Engineer: The target is a HicB family antitoxin from an alphaproteobacterial type II toxin-antitoxin system: MKVREYLSIPYLLEAQAVERDGRWTRRLRYPELGSVAAEHDDVEVALVELERARITEVMRRLRAGDPPPVPRRPLETTDQGWWARHLGLGALVEGQLDREGAELAGR

The starting binder is an antibody Fv: VH: QVQLVQSGAEVKKPGASVKVSCKASGYSFTVLNINWVRQAPGQGLEWMGEIDPRHGNTYYDEKFQGRVTMTRDTSISTAYMELSRLRSDDTAVYYCARMNLLQGFGLAYWGQGTTVTVSS VL: DIQMTQSPSFLSASVGDRVTITCRASQSIANELAWYQQKPEKAPKRLIYKASNLQSGVPSRFSGSGSGTEFTLTISSLQPEDFATYYCQQSDSDPLTFGQGTKLEIK

Co-folded model of the target and the binder:
């Protein structure tokens, strides 16, 4: 499975309204990726931070030789290189997207 | 509510440069990229590039590589697009725009546009 | 680069008419297709996102359909304020590209 395919897996998104110090915030999580989560009172900020955390965790697992779970087939809807650059993570995925995930763990 | 307010119209001579500003309000400025799109008179829309306001990284369409510079000032929530070595065919309305992440990757919010006229 | 081709380029119609505009992508863009309305000296206004989702505040006479490479914008009963230029736009990959436009004029 290629890196781009791992980055296109539709993980379940959980969203909660959470009260912190008398204010409401939004907490977003990908529970299938362990503790990947983000919280902010602006939902766009929470979603951007969650997506940054998702891409970072997927790449970390692939490099560690412990590939992320594949509970569903990868989607074909978005250029993951484009998306990673948009999130400020271009360097993390540059040159890797067409590699097999197992190759990231190899030397 | 998200607002993008651009600087006023510019008249330039060939060979000059122009710098258009785009002031954002109603959201956390660094959350998503600012895109720049232009439209020549009587023509369609042409994407020029984008800037990540958090890190300052830029991504340009190859047509504009070497002539366009996109910058930002996060302290005043403002993005800038500078186009150098202007030609008469750079006469256009220049827009800043950004996506609504909840609605996919298309451009949801647009500035009012800045007319740049390049004439001798 | 993904080319977006609209048809027709010009359309003359009367108030009350049903109007259909089509947009074709040079390769699959899945559902990452938006439709815009532009009036003279105004910025484009997004009507439809992700091929078929109506933007909040846009009248229900507007609808979008299609996926992959073929997309359609329909106005079910044309109103006076609908005379404008319409653009499709793909956001599947950079560079973002637009159709050449369809000018809708009063008959």
């Amino acid at each position: 499975m290629k890196v781009r395919e791992y980055l296109s897996i539709p993980y379940l998104l959980e969203a909660q309204a959470v009260e912190r110090d008398g204010r409401w915030t939004r907490r977003l999580r990908y529970p299938e990726l362990g503790s990947v989560a983000a919280e902010h009172d602006d939902v766009e900020v929470a979603l951007v931070e969650l997506e940054r955390a998702r891409i970072t965790e997927v790449m970390r697992r692939l490099r560690a030789g412990d590939p992320p779970p594949v509970p569903r087939r990868p989607l074909e809807t978005t250029d993951q290189g484009w998306w990673a650059r948009h999130l400020g993570l271009g360097a993390l995925v540059e040159g890797q997207l067409d590699r097999e995930g197992a190759e990231l763990a190899g030397r | 509510q998200v607002q993008l307010v651009q600087s006023g119209a510019e008249v330039k001579k060939p060979g000059a440069s122009v710098k258009v500003s785009c002031k954002a309000s109603g959201y956390s400025f660094t959350v998503l990229n600012i895109n720049w799109v232009r439209q020549a008179p009587g023509q369609g829309l042409e994407w020029m590039g984008e800037i990540d306001p958090r890190h300052g990284n830029t991504y340009y369409d190859e047509k504009f590589q070497g002539r366009v510079t996109m910058t930002r000032d996060t302290s005043i929530s403002t993005a800038y697009m500078e186009l150098s070595r202007l030609r008469s065919d750079d006469t256009a309305v220049y827009y800043c725009a950004r996506m609504n992440l909840l609605q996919g990757f298309g451009l949801a919010y647009w500035g009012q546009g800045t007319t740049v006229t390049v004439s001798s | 680069d993904i080319q977006m081709t609209q048809s027709p380029s010009f359309l003359s119609a009367s108030v009350g008419d049903r109007v259909t505009i089509t947009c074709r992508a040079s390769q699959s863009i899945a559902n990452e297709l938006a439709w815009y309305q532009q009036k003279p000296e105004k910025a484009p206004k997004r009507l439809i996102y992700k091929a078929s989702n109506l933007q909040s505040g846009v009248p229900s006479r507007f609808s979008g359909s299609g996926s992959g490479t073929e997309f359609t914008l329909t106005i079910s009963s044309l109103q006076p304020e609908d005379f404008a230029t319409y653009y499709c736009q793909q956001s599947d990959s950079d560079p973002l590209t637009f159709g050449q436009g369809t000018k809708l004029e009063i008959k």

Where do they meet?

Analyst: Mainly at the target's helical stretches around Glu44 and Trp82, and the loops beside them. Binder residues carry H: or L: for the heavy or light chain, numbered sequentially along each; target residues have no prefix. All structures and binding outcomes here are predictions, with no measurements behind them.

Engineer: H:Ser28 grazes Asp42 and Val45, and H:Asp52 grazes His86, Leu87 and Gly88. Do H:S28Y and H:D52N tighten or loosen the modelled complex?

Analyst: They tighten it, and this mutant becomes the baseline for further mutations. H:Tyr28 lies against His40, Asp42 and Val45, while H:Asn52 hydrogen-bonds to the His86 backbone. Elsewhere, H:Glu50 gains a hydrogen bond to Trp82. Either the broad ring or the amide's hydrogen-bond donor could be responsible.

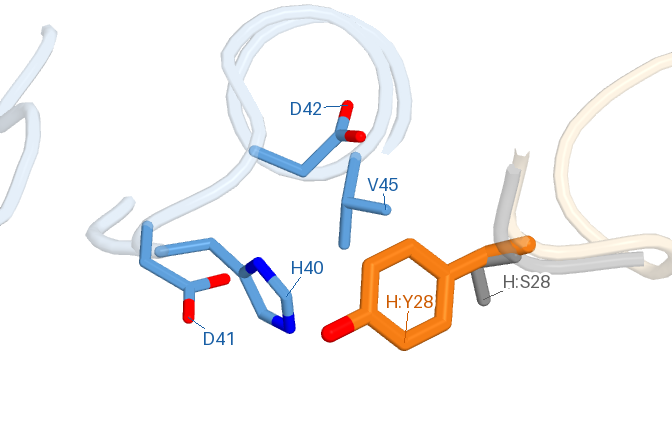
H:S28Y beside His40, Asp41, Asp42 and Val45, with the old side chain gray, the new one orange and target residues blue. Throughout, dashed lines are the polar contacts of just the one model drawn; some don't hold up in repeat predictions, and the text doesn't count them.

Engineer: H:Arg98 forms a salt bridge with Glu44, and H:Phe105 rests against Thr78, Trp82 and Trp83. Is H:R98Y with H:F105V better, worse or the same?

Analyst: Far worse, by prediction, with no reliable bound structure. Losing the charge pair, the aromatic packing or both may explain it.

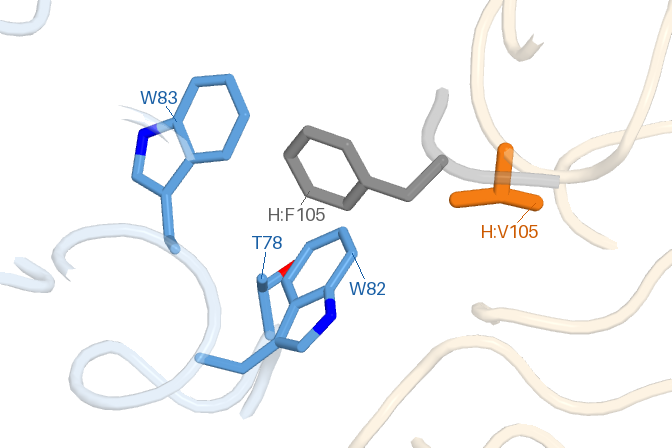
H:F105V overlaid on the baseline pose, with Thr78, Trp82 and Trp83.

Engineer: H:Tyr28 covers His40, Asp42 and Val45, and H:Asn33 hydrogen-bonds to His86. Describe how the H:Y28N, H:N33S mutant binds.

Analyst: It is predicted to bind more weakly than the baseline. Its placement is uncertain, but both side chains shrink and may lose their reach.

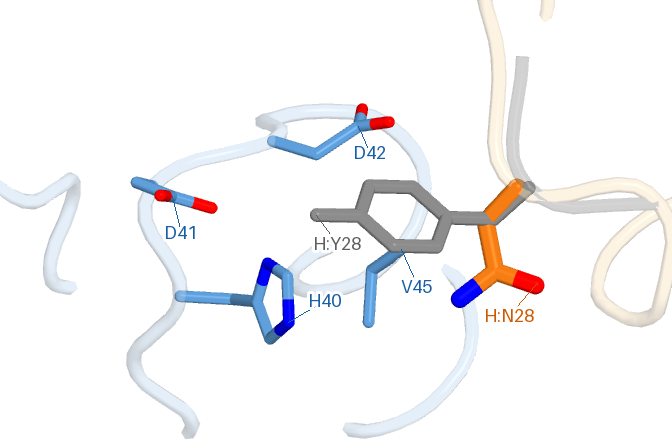
H:Y28N with His40, Asp41, Asp42 and Val45.

Engineer: Rate H:N33A with H:N52R, replacing asparagines that each hydrogen-bond to His86.

Analyst: Most likely very harmful to computed binding. No dependable pose emerges. Arginine may be too long for the backbone contact, though neither mutation is isolated here.

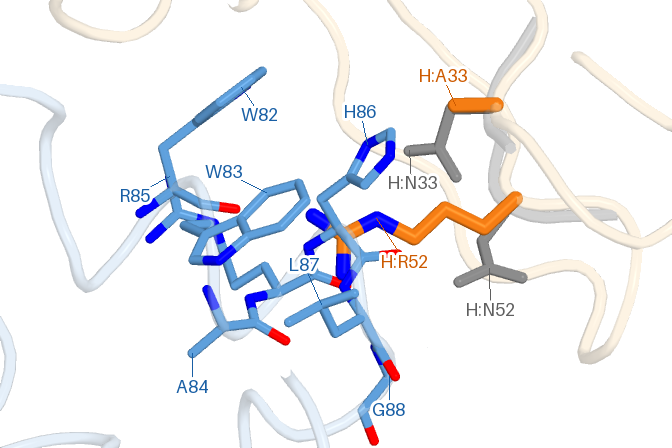
H:N52R and H:N33A overlaid on the baseline pose, with Trp82 through Gly88.

Engineer: H:Leu32 only brushes Glu44, Val48 and His86, while H:Phe105 meets the target's tryptophans. How does H:L32H with H:F105S stack up?

Analyst: Far behind the baseline in the predictions, with its geometry unresolved. A small, polar serine probably cannot replace a ring against those indoles, and the histidine may also contribute.

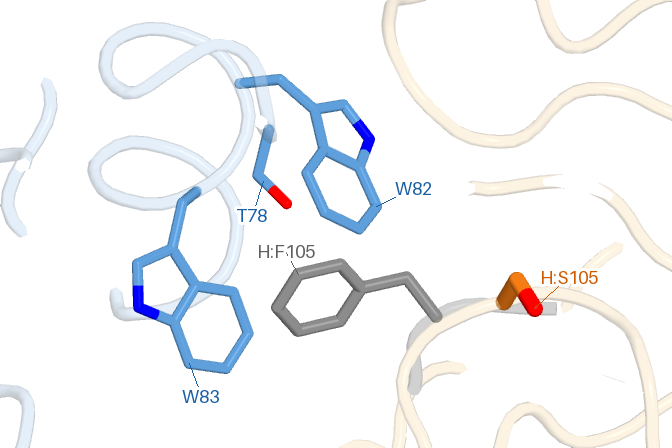
H:F105S overlaid on the baseline pose, with Thr78, Trp82 and Trp83.

Engineer: H:L32F and H:F105W enlarge those same residues. Does the modelled complex tighten or loosen?

Analyst: It loosens greatly, and no arrangement is convincing. Keeping position 105 aromatic is not enough in this pairing; either larger ring could crowd the interface.

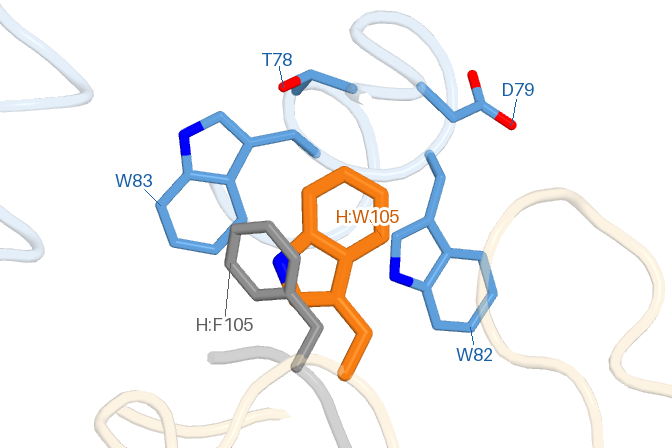
H:F105W with Thr78, Asp79, Trp82 and Trp83.

Engineer: L:Glu32 skims Thr78, which H:Phe105 also contacts. Is H:F105V with L:E32D better, worse or the same?

Analyst: Much worse in the model, without a trustworthy structure. Valine stays hydrophobic but probably cannot span Thr78 and the tryptophans. The shorter acid's share is unknown.

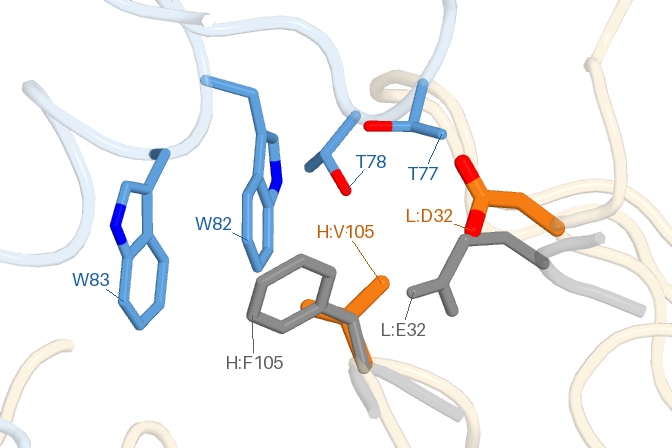
H:F105V and L:E32D with Thr77, Thr78, Trp82 and Trp83.

Engineer: Describe binding after H:Y28G and H:L32D, which remove the ring on His40 and the leucine near Glu44 and Val48.

Analyst: It is expected to be far weaker than the baseline's. The contacts are uncertain, but glycine offers no side chain to pack, and aspartate may repel Glu44.

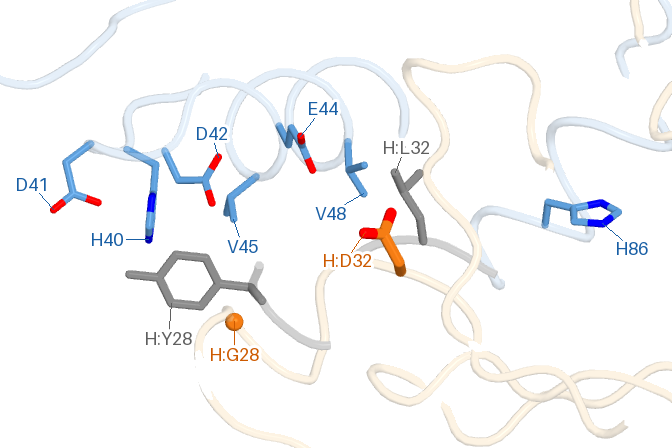
H:Y28G and H:L32D with His40, Asp42, Glu44, Val45, Val48 and His86.

Engineer: Rate H:R98G with H:F105S, at the Glu44 salt bridge and the tryptophan contact.

Analyst: Very harmful, the prediction suggests, and it settles on no clear pose. Plausibly, such small residues replace neither the positive charge nor the nonpolar surface.

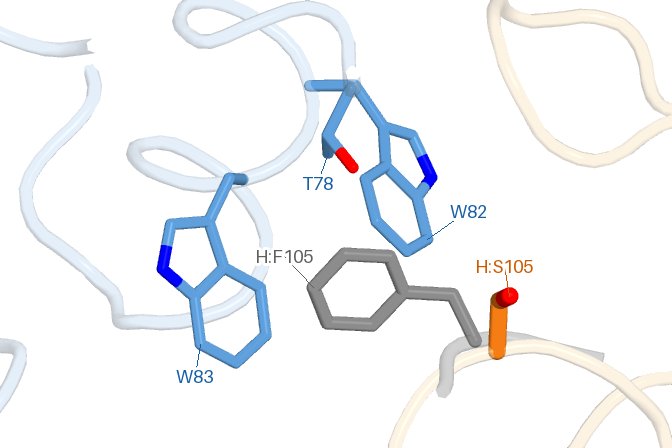
H:F105S placed on the baseline pose beside Thr78, Trp82 and Trp83.

Engineer: H:Leu102 sits against Val43 and Leu47, and L:Ala30 just reaches Glu76 and Thr77. How does H:L102F with L:A30Y compare?

Analyst: Roughly level in computed binding, so the baseline stays. H:Phe102 adds contact with Glu44, and L:Tyr30 leans on Glu76 and Thr77. However, H:Leu101 loses a backbone hydrogen bond to Glu44, so gains and losses may cancel.

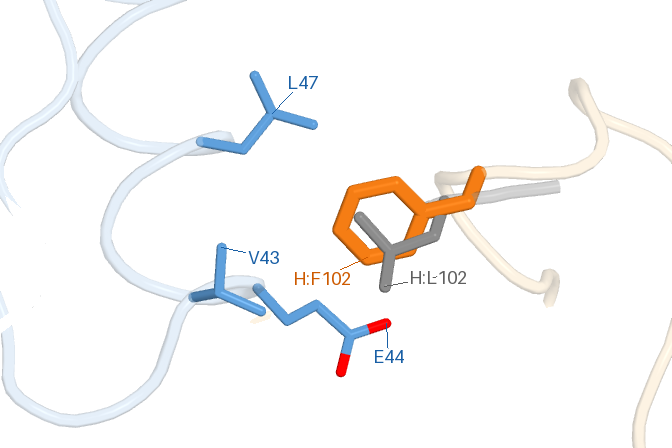
H:L102F with Val43, Glu44 and Leu47.

Engineer: Does H:Y28R alone, replacing the ring over His40, Asp42 and Val45, tighten or loosen the modelled complex?

Analyst: It loosens it, leaving the pose in doubt. Despite the nearby aspartates, this patch apparently prefers tyrosine's flat surface to a flexible positive side chain.

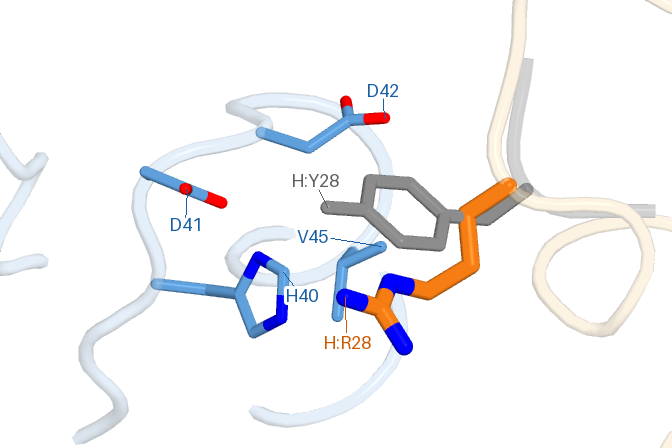
H:Y28R with His40, Asp41, Asp42 and Val45.

Engineer: H:Met99 lies against His86. Is H:M99H better, worse or the same?

Analyst: Worse, as predicted, with no firm structure to inspect. Flexible, nonpolar methionine may fit where a rigid, more polar ring does not.

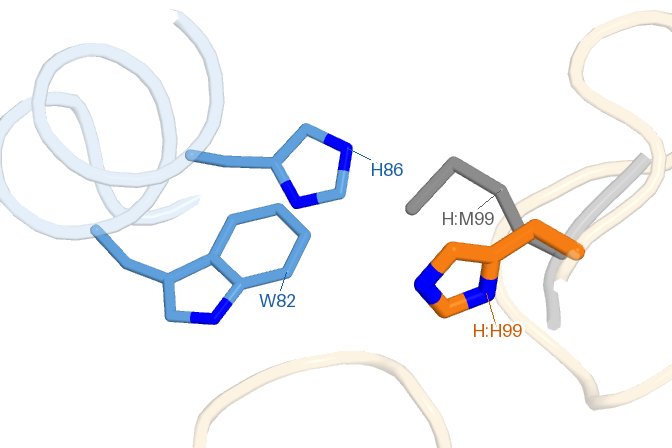
H:M99H with Trp82 and His86.

Engineer: H:Leu102 contacts Val43 and Leu47, and L:Asp94 contacts Trp82. Describe how the H:L102Y, L:D94F mutant binds.

Analyst: Far more weakly than the baseline, according to the model, which cannot place it securely. Phenylalanine is tolerated at heavy position 102 alongside L:A30Y, so suspicion falls on the added hydroxyl or the replacement of L:Asp94.

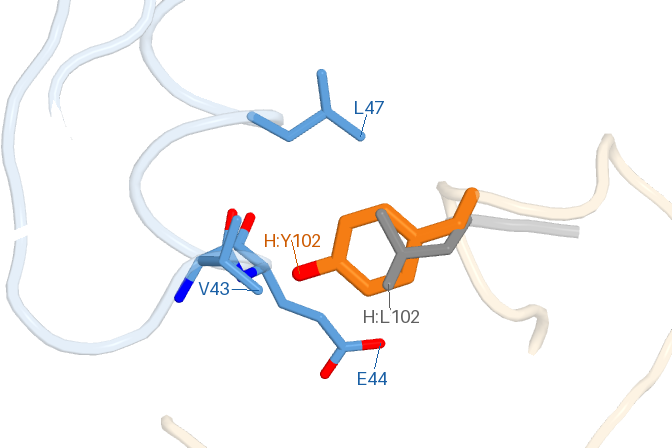
H:L102Y with Val43, Glu44 and Leu47.

Engineer: L:Asp92 hydrogen-bonds to the Thr78 backbone and pairs backbone to backbone with Asp79. Rate L:D92Q.

Analyst: Most likely beneficial to predicted binding, and it joins the baseline. L:Gln92 keeps the Asp79 pairing, rests on Thr78 and hydrogen-bonds to the Thr77 backbone. Nearby, L:Glu32 bonds to Thr78 and L:Leu96 meets Trp82, though some heavy-chain contact is lost. A longer, neutral side chain probably suits this acidic loop.

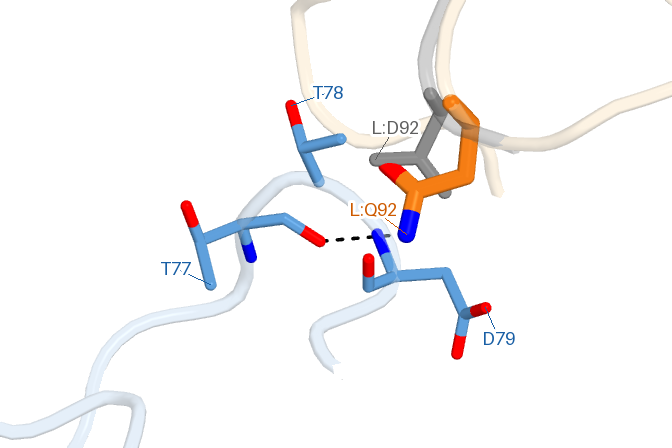
L:D92Q with Thr77, Thr78 and Asp79.

Engineer: H:Met99 still touches His86, and L:Asp94 lies on Trp82, now salt-bridged to Arg85. How does H:M99R with L:D94Y stack up?

Analyst: Far behind in the model, with no well-defined complex. Tyrosine cannot keep the salt bridge, and arginine may be hard to accommodate beside His86.

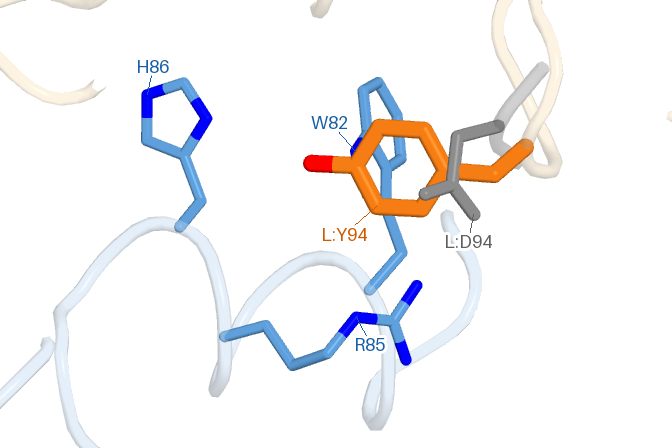
L:D94Y overlaid on the baseline pose, with Trp82, Arg85 and His86.

Engineer: H:Asn33 hydrogen-bonds to His86, and L:Gln92 to the Thr77 backbone. Do H:N33A and L:Q92Y tighten or loosen the modelled complex?

Analyst: They tighten it, and both enter the baseline. L:Tyr92 stretches along Glu76 through Asp79, its backbone hydrogen-bonding to Thr78 and Asp79, and L:Ser93 gains a bond to Asp79. H:Ala33 hardly reaches His86. Wider coverage of the loop may outweigh that loss, although the effects are not separated.

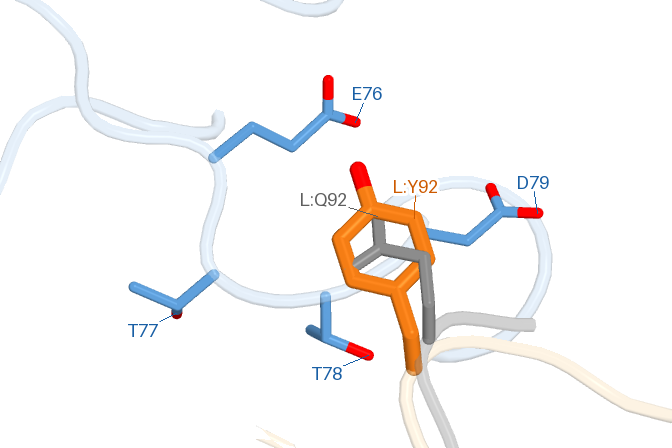
L:Q92Y with Glu76, Thr77, Thr78 and Asp79.

Engineer: H:Tyr28 now adds a hydrogen bond with Asp41 to its packing, and L:Asp94 holds Trp82 and Arg85. Is H:Y28I with L:D94L better, worse or the same?

Analyst: Far worse in predicted binding. H:Ile28 keeps Asp42 and Val45 but loses His40 and Asp41, while L:Leu94 keeps Trp82 without the salt bridge. Hydrophobic contact alone seems a poor substitute at one or both positions.

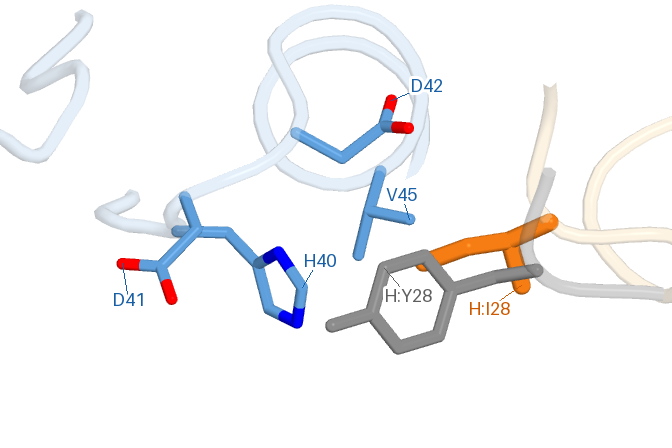
H:Y28I with His40, Asp41, Asp42 and Val45.

Engineer: Which design ranks highest overall?

Analyst: The one carrying H:S28Y, H:N33A, H:D52N and L:D92Y, predicted to bind far better than the start: VH: QVQLVQSGAEVKKPGASVKVSCKASGYYFTVLAINWVRQAPGQGLEWMGEINPRHGNTYYDEKFQGRVTMTRDTSISTAYMELSRLRSDDTAVYYCARMNLLQGFGLAYWGQGTTVTVSS VL: DIQMTQSPSFLSASVGDRVTITCRASQSIANELAWYQQKPEKAPKRLIYKASNLQSGVPSRFSGSGSGTEFTLTISSLQPEDFATYYCQQSYSDPLTFGQGTKLEIK

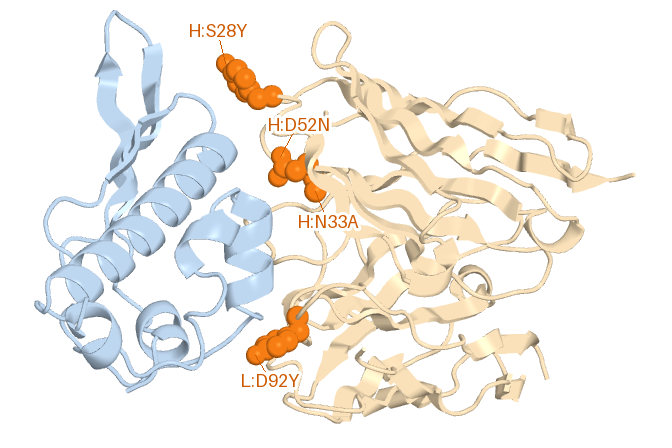
The whole final complex, with the target pale blue, the binder pale orange and side chains that differ from the start as orange spheres.

Engineer: What does this target want from a binder?

Analyst: The predictions favor aromatic rings on its loops and tryptophans: H:Tyr28 at His40 through Asp42, L:Tyr92 along Glu76 through Asp79, and H:Phe105 against Trp82 and Trp83. The best model also pairs charges, H:Arg98 with Glu44, H:Arg54 with Glu49 and L:Asp94 with Arg85. Nonpolar H:Val31, H:Leu32 and H:Leu101 cover the helix around Val48, and the H:Asn52 amide meets the His86 backbone.

They disfavor arginine at heavy position 28 and histidine at heavy position 99. Every mutant replacing H:Leu32, H:Arg98, H:Phe105 or L:Asp94 also falls far behind, so those residues look worth keeping, though that evidence comes entirely from paired mutations.